# Substitutions in a nanobody against a helical surface of FAM136A

The surface of FAM136A covered by this nanobody was helical, with amide and acidic side chains interspersed among hydrophobic ones. All structures and binding outcomes described here were computed, and none rests on an experimental measurement.

Target sequence: MAEEQQNRLQNAIDTMVKSLERDNIRKMQGKMFRCSAQCCEDNGASMQQVHHCIERCHTPLAQAQSLVTNELERFQNRLARCTMHCNDKAKDSFDSGSKEAQVKAQLEGCVIKCAEEHMNLIPSMTKKLKDALAQADK

Starting nanobody sequence: QVQLQESGGGLVQAGGSLRLSCAGSGRGFSYQPVAWFRQAPGKEREFVSSIKWLGVGPVYRDSVKGRFTIARDNAANAVYLQMNSLKPEDTAVYYCAAYNQLFNLYYWGQGTQVTVSS

Backbone model:
């Protein structure tokens, strides 16, 4: 039950990340390589100047990496808070005398609901990330 | 769930080179951070290098900077550690680990032995 919901979440996020790479990040990576190649064409530049030039060319892709990673971390933190609340409620029920089987079923149902609610956030998260990546590409 | 398989370890003389591979299988591997750790006999496991999913800005332990290079090939579902100018103190079992950010879970490989003779 909970494992099936985790697999569904992982699969949905895999699909989102593949879409972001195909539609946005691949273009940014191509720009980075072309930018870096231009840095190497200045015969008057010092070795340090060439290295700094190339470093600057990596900024948009580094921003893309951070945008996706930060959003995934934020998503995980929200999910973790939801499941922590489930655990707190289960502990309260156990402490007030509910039977172990009932508490376990209550906990599992609560965690499944957390996963389902977070599945519903993925379309808007995808749109948010695509918009942010488009701006970083400018 | 992610499974990891290290390969490429072996015996090499000081100053030599080895390339370790970490083959990943399972959903999520292509965007999970991957790190190499190592553990010498009688010592604690220590961080060596890490790489995020787009390969920009890899991180290295100070003692391996300039000698080791981490690289990621998402088409092959693999992460590589190129180890140059090897020293006897690099002798250890090398482990790769993947971090699933969605669930705050770490997955470890079985390890590969690297032995550097003086």
């Amino acid at each position: 039950m909970a494992e099936e919901q985790q697999n569904r979440l992982q699969n949905a996020i895999d699909t989102m990340v593949k879409s972001l790479e195909r539609d946005n990040i691949r273009k940014m990576q191509g720009k980075m390589f072309r930018c870096s190649a231009q840095c190497c064409e200045d015969n008057g530049a010092s070795m340090q100047q060439v290295h700094h030039c190339i470093e600057r060319c990596h900024t948009p892709l580094a921003q893309a990496q951070s945008l996706v990673t930060n959003e995934l971390e934020r998503f995980q933190n929200r999910l973790a808070r939801c499941t922590m609340h489930c655990n707190d409620k289960a502990k309260d029920s156990f402490d007030s005398g509910s039977k172990e089987a009932q508490v376990k079923a209550q906990l599992e149902g609560c965690v499944i609901k957390c996963a389902e609610e977070h599945m519903n956030l993925i379309p808007s998260m995808t749109k948010k990330l695509k918009d942010a990546l488009a701006q970083a590409d400018k | 769930q992610v499974q990891l398989q290290e390969s490429g370890g072996g015996l090499v003389q000081a100053g030599g080179s080895l390339r370790l591979s970490c083959a990943g299988s399972g959903r999520g591997f292509s965007y999970q951070p991957v790190a190499w750790f190592r553990q010498a006999p009688g010592k604690e496991r220590e961080f060596v290098s890490s790489i995020k999913w787009l390969g920009v800005g890899p991180v290295y332990r100070d003692s391996v900077k300039g000698r080791f290079t981490i690289a990621r090939d998402n088409a092959a579902n693999a992460v590589y550690l190129q180890m140059n100018s090897l020293k006897p103190e690099d002798t250890a079992v090398y482990y790769c680990a993947a971090y699933n950010q969605l669930f705050n879970l770490y997955y470890w490989g079985q390890g590969t032995q690297v032995t550097v003779s003086s």

Residues are numbered sequentially along each chain, not by an antibody convention. Initially, the binder's CDR1 loop lay against target Gln10 to Val17, CDR2 around Ile25 and Gln65, and CDR3 between Gln6 and Leu79. Each variant was made from, and compared with, the best design so far, called the working design.

## Arg27 to Gln and Leu105 to Lys

Provided Arg27 to Gln and Leu105 to Lys were present, the binder's hold on the target was predicted to tighten greatly. Arg27 in CDR1 had rested against target Asn11, whereas glutamine hydrogen-bonded to it, as paired amides readily do. Lys105 in CDR3 only grazed target Gln6, where leucine had made no lasting contact. The contributions could not be separated, and both substitutions entered the working design.

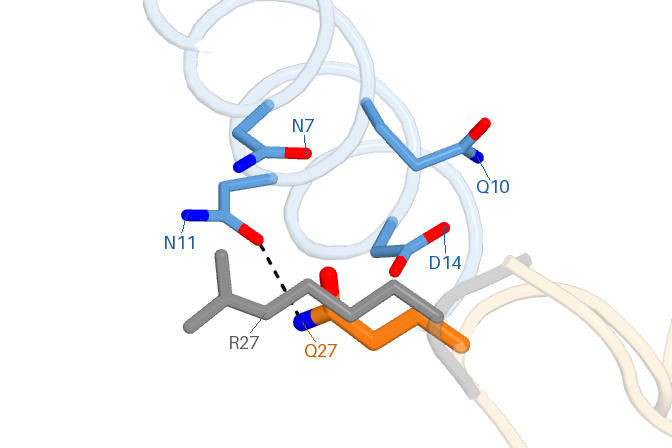
Arg27 to Gln beside target Asn11, with the old side chain gray, the new one orange and target residues blue. Only one of the repeated predictions is pictured each time, with dashes for its possible hydrogen bonds; only those that persist from model to model count as bonds in the text.

## Tyr31 to Leu and Leu54 to Pro

Introducing Tyr31 to Leu and Leu54 to Pro brought a steep decline in predicted binding. No reliable pose emerged. Binder Tyr31 had hydrogen-bonded to target Gln10 and Asp14 and lain against Ile13 and Val17, while Leu54 had bonded through its backbone to target Gln65. Leucine lacks a hydroxyl and proline constrains the backbone, so either could have been responsible.

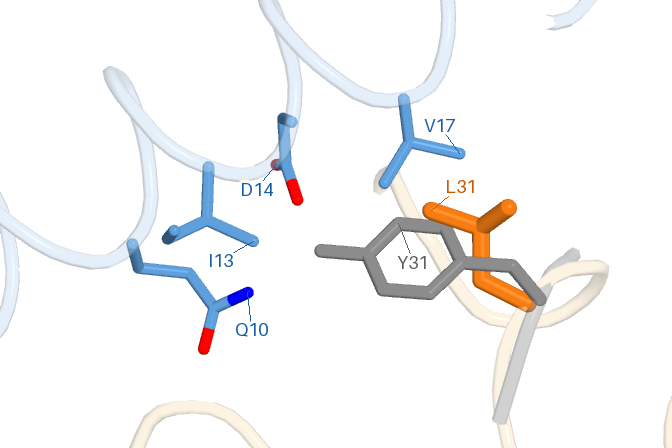
Tyr31 to Leu, laid onto the earlier pose, near target Gln10, Ile13, Asp14 and Val17.

## Gln27 to Arg and Leu54 to Phe

In the variant with Gln27 to Arg and Leu54 to Phe, modelled recognition of the target was much poorer. The binder could not be placed with confidence. It had given up the glutamine that bonded to target Asn11, and a bulkier ring may have fitted poorly where leucine had nestled among target Ile25, Leu61 and Gln65.

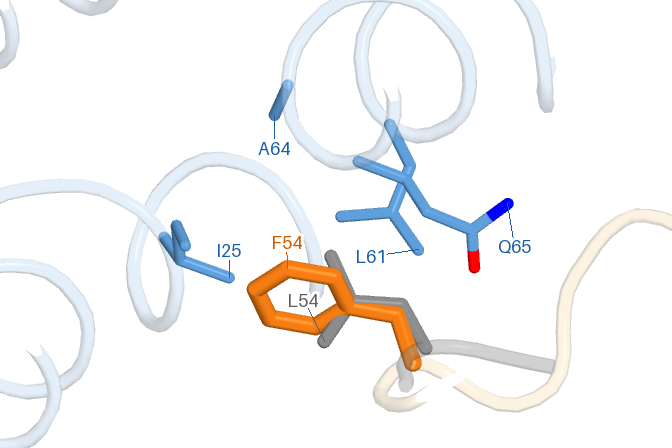
Leu54 to Phe, laid onto the earlier pose, near target Ile25, Leu61 and Gln65.

## Leu54 to Phe and Val56 to Tyr

Leu54 to Phe with Val56 to Tyr was expected to weaken binding severely. Again the pose was uncertain. Both original CDR2 residues had touched target Leu61 and made backbone hydrogen bonds to Gln65, and neighbouring aromatic rings perhaps crowded that close approach.

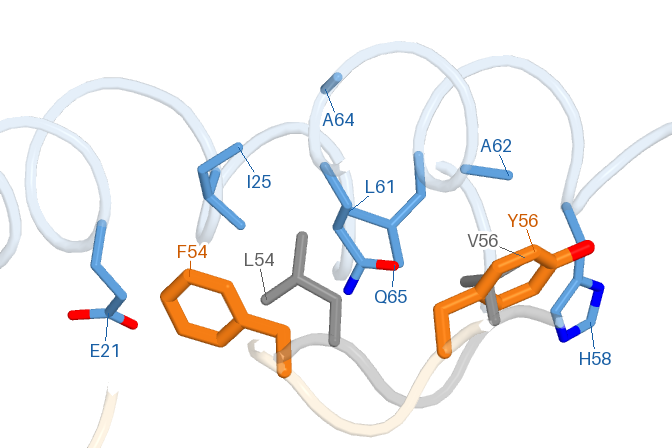
Leu54 to Phe and Val56 to Tyr near target Ile25, Leu61, Ala62 and Gln65.

## Lys52 to Arg and Leu102 to Gly

With Lys52 to Arg and Leu102 to Gly in place, the binder outperformed the working design in predicted binding. The pose shifted. Lysine had leaned on target Gln65, but arginine lay along Thr69, hydrogen-bonded to Asn70 and formed a salt bridge with Glu73, partners well suited to its charged guanidinium group.

Leucine's contacts with target Leu9, Gln10, Ile13 and Phe75 gave way to a backbone hydrogen bond from Gly102 to Thr83, possibly because glycine let CDR3 approach closely. Binder Gly28 and Ser30 gained bonds to target Asp14, while Leu54 and Gly55 lost theirs to Gln65. Both substitutions were carried forward.

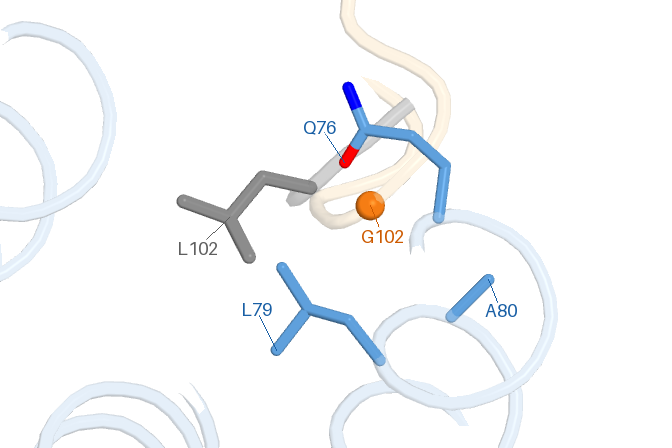
Leu102 to Gly near target Gln76, Leu79 and Ala80, with the old binder laid onto the new pose.

## Gln32 to Asn, Arg52 to Lys and Gly102 to Leu

Once Gln32 to Asn, Arg52 to Lys and Gly102 to Leu were present, the computed hold on the target loosened sharply. Lys52 and Leu102 resumed their former contacts as the pose shifted, sacrificing the bonds to target Asn70, Glu73 and Thr83. Binder Gln32 had only brushed target Gln10 and asparagine made no stable contact, so the reversions seemed the likelier cause.

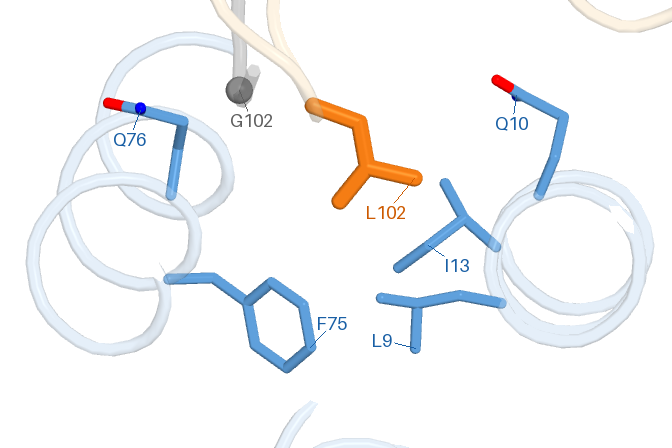
Gly102 to Leu near target Leu9, Gln10, Ile13 and Phe75, with the old binder laid onto the new pose.

## Gln27 to Arg, Gln32 to Met and Gly102 to Leu

Introducing Gln27 to Arg, Gln32 to Met and Gly102 to Leu produced a large fall in predicted binding. The nanobody docked differently. Arg27 left target Asn11 for the Thr69, Asn70 and Glu73 site, Leu102 settled against Val17, Leu20, Glu21 and Val68, and Met32 found no steady partner. These chemically reasonable pairings apparently did not compensate for the arrangement they displaced.

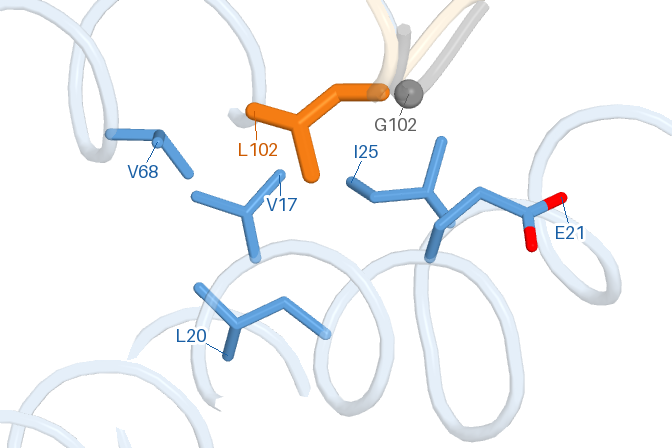
Gly102 to Leu near target Val17, Leu20, Glu21 and Val68, with the old binder laid onto the new pose.

## Gln32 to Met and Trp53 to Thr

In the variant with Gln32 to Met and Trp53 to Thr, predicted recognition was essentially intact. Methionine, like glutamine, skimmed target Gln10. Threonine gave up tryptophan's reach to target Val17 and Val68 but kept its contacts with Thr69 and Leu72, including the backbone hydrogen bond to Thr69. The large ring thus appeared dispensable, although neither substitution was adopted here.

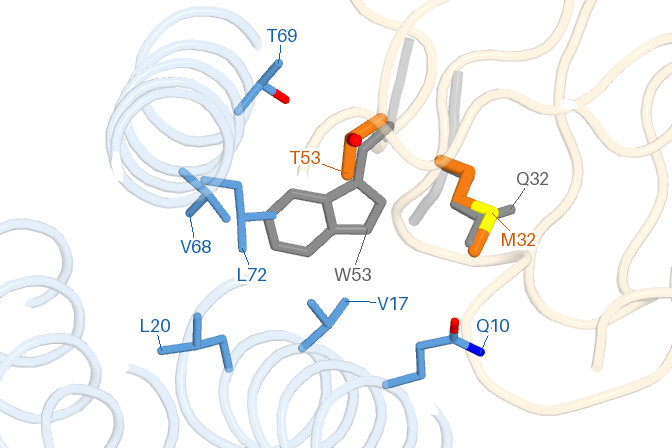
Trp53 to Thr and Gln32 to Met near target Gln10, Val17, Val68, Thr69 and Leu72.

## Arg52 to Val, Gly102 to Asp and Tyr107 to Ser

Arg52 to Val, Gly102 to Asp and Tyr107 to Ser were together expected to weaken binding greatly. No dependable pose resulted. Valine could not reproduce arginine's bonds to target Asn70 and Glu73, and aspartate added bulk and charge where the binder backbone had met Thr83. Binder Tyr107 had made no persistent contact, making it a less obvious cause.

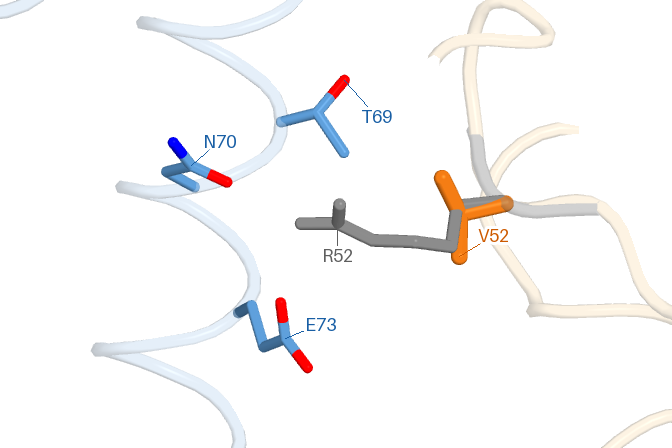
Arg52 to Val, laid onto the earlier pose, near target Thr69, Asn70 and Glu73.

## Tyr31 to Phe, Leu54 to His and Gln101 to Thr

With Tyr31 to Phe, Leu54 to His and Gln101 to Thr in place, the binder fell far below the working design in modelled binding. Phe31 stayed against target Ile13 and Asp14, exchanging Leu72 for Gln10, while the more polar His54 kept Gln65 but lost Ile25. Thr101 still touched target Gln76 but lacked glutamine's hydrogen bonds to Asn77 and the Glu73 backbone, probably for want of length. No single loss could be assigned the blame.

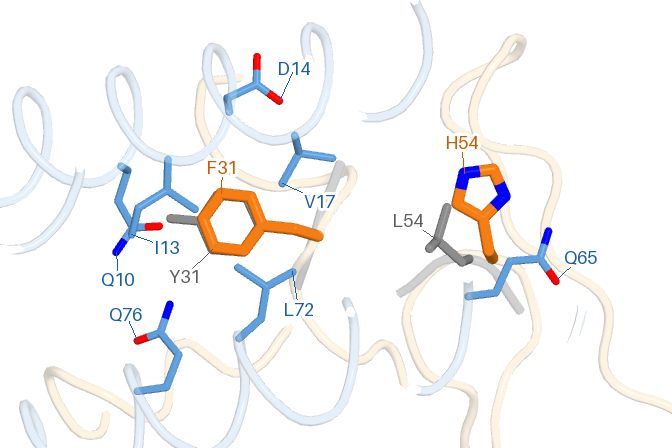
Tyr31 to Phe and Leu54 to His near target Gln10, Ile13, Asp14, Gln65 and Leu72.

## Gln32 to Ser, Trp53 to Asn and Phe103 to Tyr

When Gln32 to Ser, Trp53 to Asn and Phe103 to Tyr were present, the predicted hold loosened drastically. The pose was unresolved. Binder Phe103 had sat among target Gln6, Leu9, Leu79, Thr83 and Val111, a largely hydrophobic site where a hydroxyl might be costly to bury. Positions 32 and 53 had already tolerated change, which cast suspicion on tyrosine without clearing serine or asparagine.

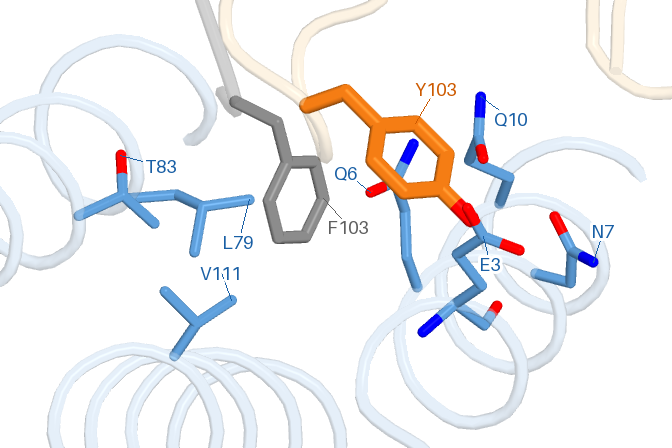
Phe103 to Tyr, laid onto the earlier pose, near target Gln6, Leu79, Thr83 and Val111.

## Leu54 to Phe, Gln101 to Lys and Asn104 to Gly

Introducing Leu54 to Phe, Gln101 to Lys and Asn104 to Gly gave a decline in computed binding. Phe54 preserved leucine's contacts with target Ile25 and Gln65, and position 104 stayed off the interface. Lys101 bonded to target Asn77 but lost glutamine's packing on Gln76 and its bond to the Glu73 backbone. A new backbone bond from binder Gly102 to Gln76 apparently did not offset the losses.

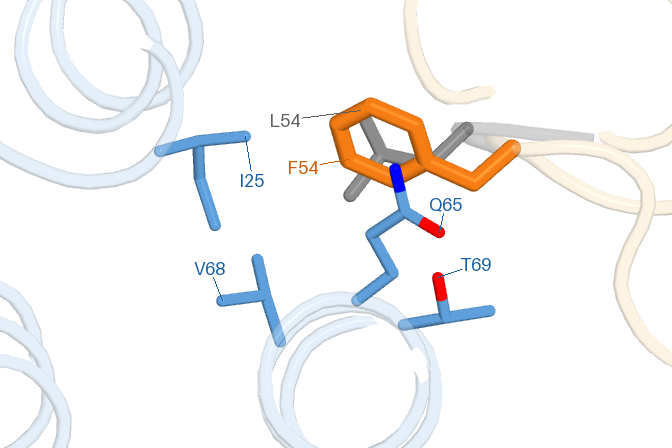
Leu54 to Phe near target Ile25, Gln65, Val68 and Thr69.

## Tyr31 to Gln, Arg52 to Thr and Asn104 to Met

In the variant with Tyr31 to Gln, Arg52 to Thr and Asn104 to Met, predicted recognition was far poorer. No convincing placement was found. The binder had lost both the ring covering target Ile13 and Leu72 and the charge paired with Glu73, either of which might have mattered. Its Asn104 had had no regular partner.

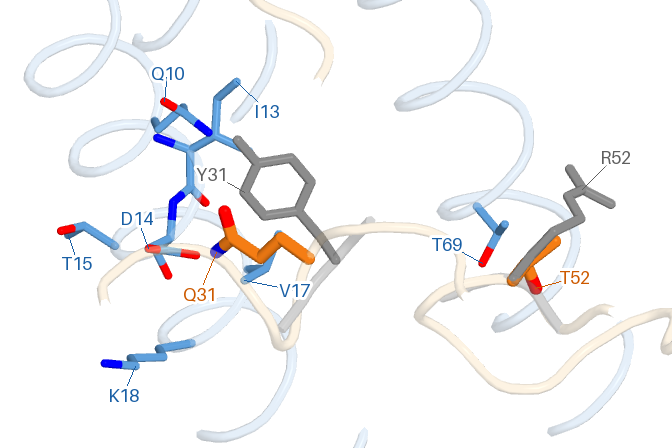
Tyr31 to Gln and Arg52 to Thr, laid onto the earlier pose, near target Ile13, Asp14 and Thr69.

## Arg52 to Phe and Gln101 to Ser

Arg52 to Phe with Gln101 to Ser was expected to weaken binding substantially. Phenylalanine still lay on target Thr69 but offered nothing to Asn70 or Glu73. The short serine only grazed target Gln76 and Ala80, losing glutamine's hydrogen bonds, and binder Trp53 also parted from Thr69. Packing alone seemed insufficient on this polar stretch of helix.

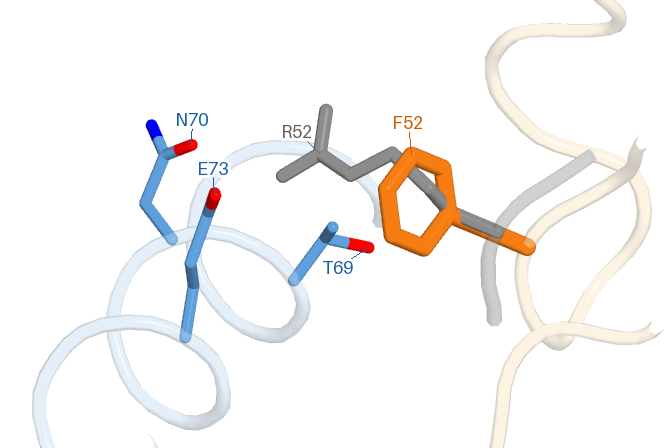
Arg52 to Phe near target Thr69, Asn70 and Glu73.

## Gln27 to Arg and Gly102 to Leu

With Gln27 to Arg and Gly102 to Leu in place, the binder was predicted to underperform the working design by a wide margin. It again adopted a different pose, with Arg27 at target Thr69, Asn70 and Glu73, and Leu102 against Val17, Glu21, Ile25 and Val68. The earlier rearrangement of this kind had therefore not required Met32.

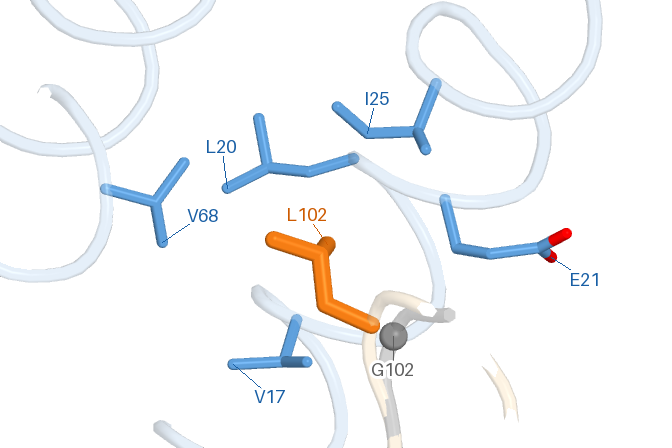
Gly102 to Leu near target Val17, Glu21, Ile25 and Val68, with the old binder laid onto the new pose.

## Gln27 to Arg and Arg52 to Lys

Provided Gln27 to Arg and Arg52 to Lys were present, the modelled hold on the target loosened. Arg27 rested on target Asn7 and Asn11 without glutamine's hydrogen bonds to Gln10 and Asn11. Lys52 retained the Thr69 contact and Glu73 salt bridge but not the bond to Asn70. The pose survived with Gly102 retained, so the lost hydrogen bonds offered a plausible explanation.

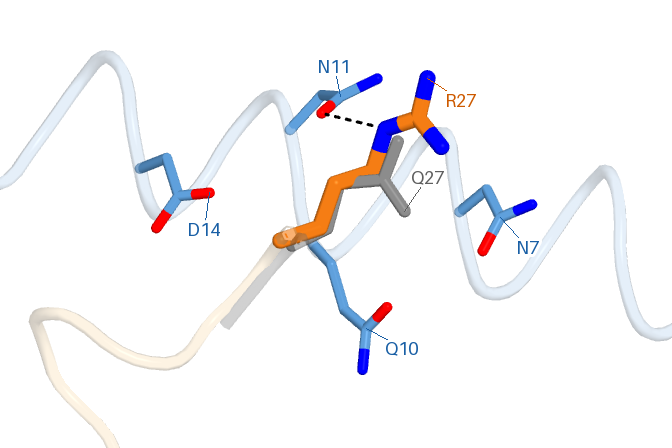
Gln27 to Arg near target Asn7, Gln10 and Asn11.

## Trp53 to Thr, Leu54 to Phe and Asn100 to Asp

Introducing Trp53 to Thr, Leu54 to Phe and Asn100 to Asp brought an improvement in predicted binding. Thr53 held on to target Thr69 and Leu72, while Phe54 kept Gln65 and exchanged Ile25 for Val17 and Val68, which tryptophan had covered. The smaller neighbour may have made room for this ring, since every earlier Phe54 variant had retained Trp53 and fared worse.

Asp100, a strong acceptor, hydrogen-bonded to target Gln10 and Gln76, whereas asparagine had only brushed Gln10. Binder Tyr107 also gained a bond to Gln10. No substitution could be credited alone, and all three were kept.

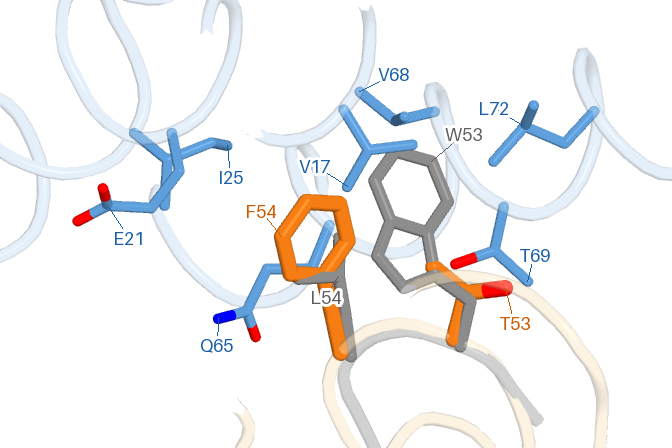
Trp53 to Thr and Leu54 to Phe near target Val17, Gln65, Val68, Thr69 and Leu72.

## What the predictions favored

This last variant was the best overall, with a confidently modelled interface and far better predicted binding than the starting nanobody.

Final sequence: QVQLQESGGGLVQAGGSLRLSCAGSGQGFSYQPVAWFRQAPGKEREFVSSIRTFGVGPVYRDSVKGRFTIARDNAANAVYLQMNSLKPEDTAVYYCAAYDQGFNKYYWGQGTQVTVSS

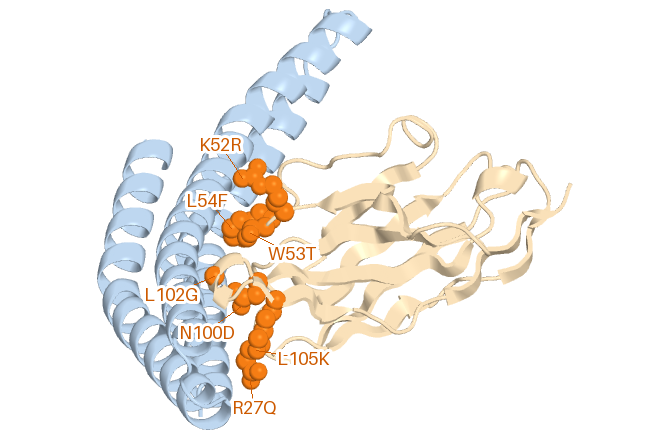
The final complex, with the target pale blue, the binder pale orange and side chains differing from the start as orange spheres.

Along the target's polar residues, the predictions favored binder side chains with matching reach and bonding groups: arginine at 52 for Asn70 and Glu73, glutamine at 101 for Gln76 and Asn77, and glutamine at 27 beside Gln10 and Asn11. Asp100 and Lys105 added bonds to target glutamines. Hydrophobic patches were covered by rings, with Tyr31 on Ile13, Phe103 among Leu9, Leu79, Val111 and Ala115, and Phe54 on Val17 and Val68. Small residues seemed to accommodate this arrangement, namely threonine beside Phe54 and glycine at 102, whose backbone met target Thr83.

The predictions disfavored variants that restored Arg27, gave position 102 a side chain once the pose had shifted, or replaced Tyr31, Arg52, Gln101 or Phe103. They also disfavored enlarging residue 54 while Trp53 remained. Because substitutions always came in groups, these preferences applied most securely to the combinations modelled.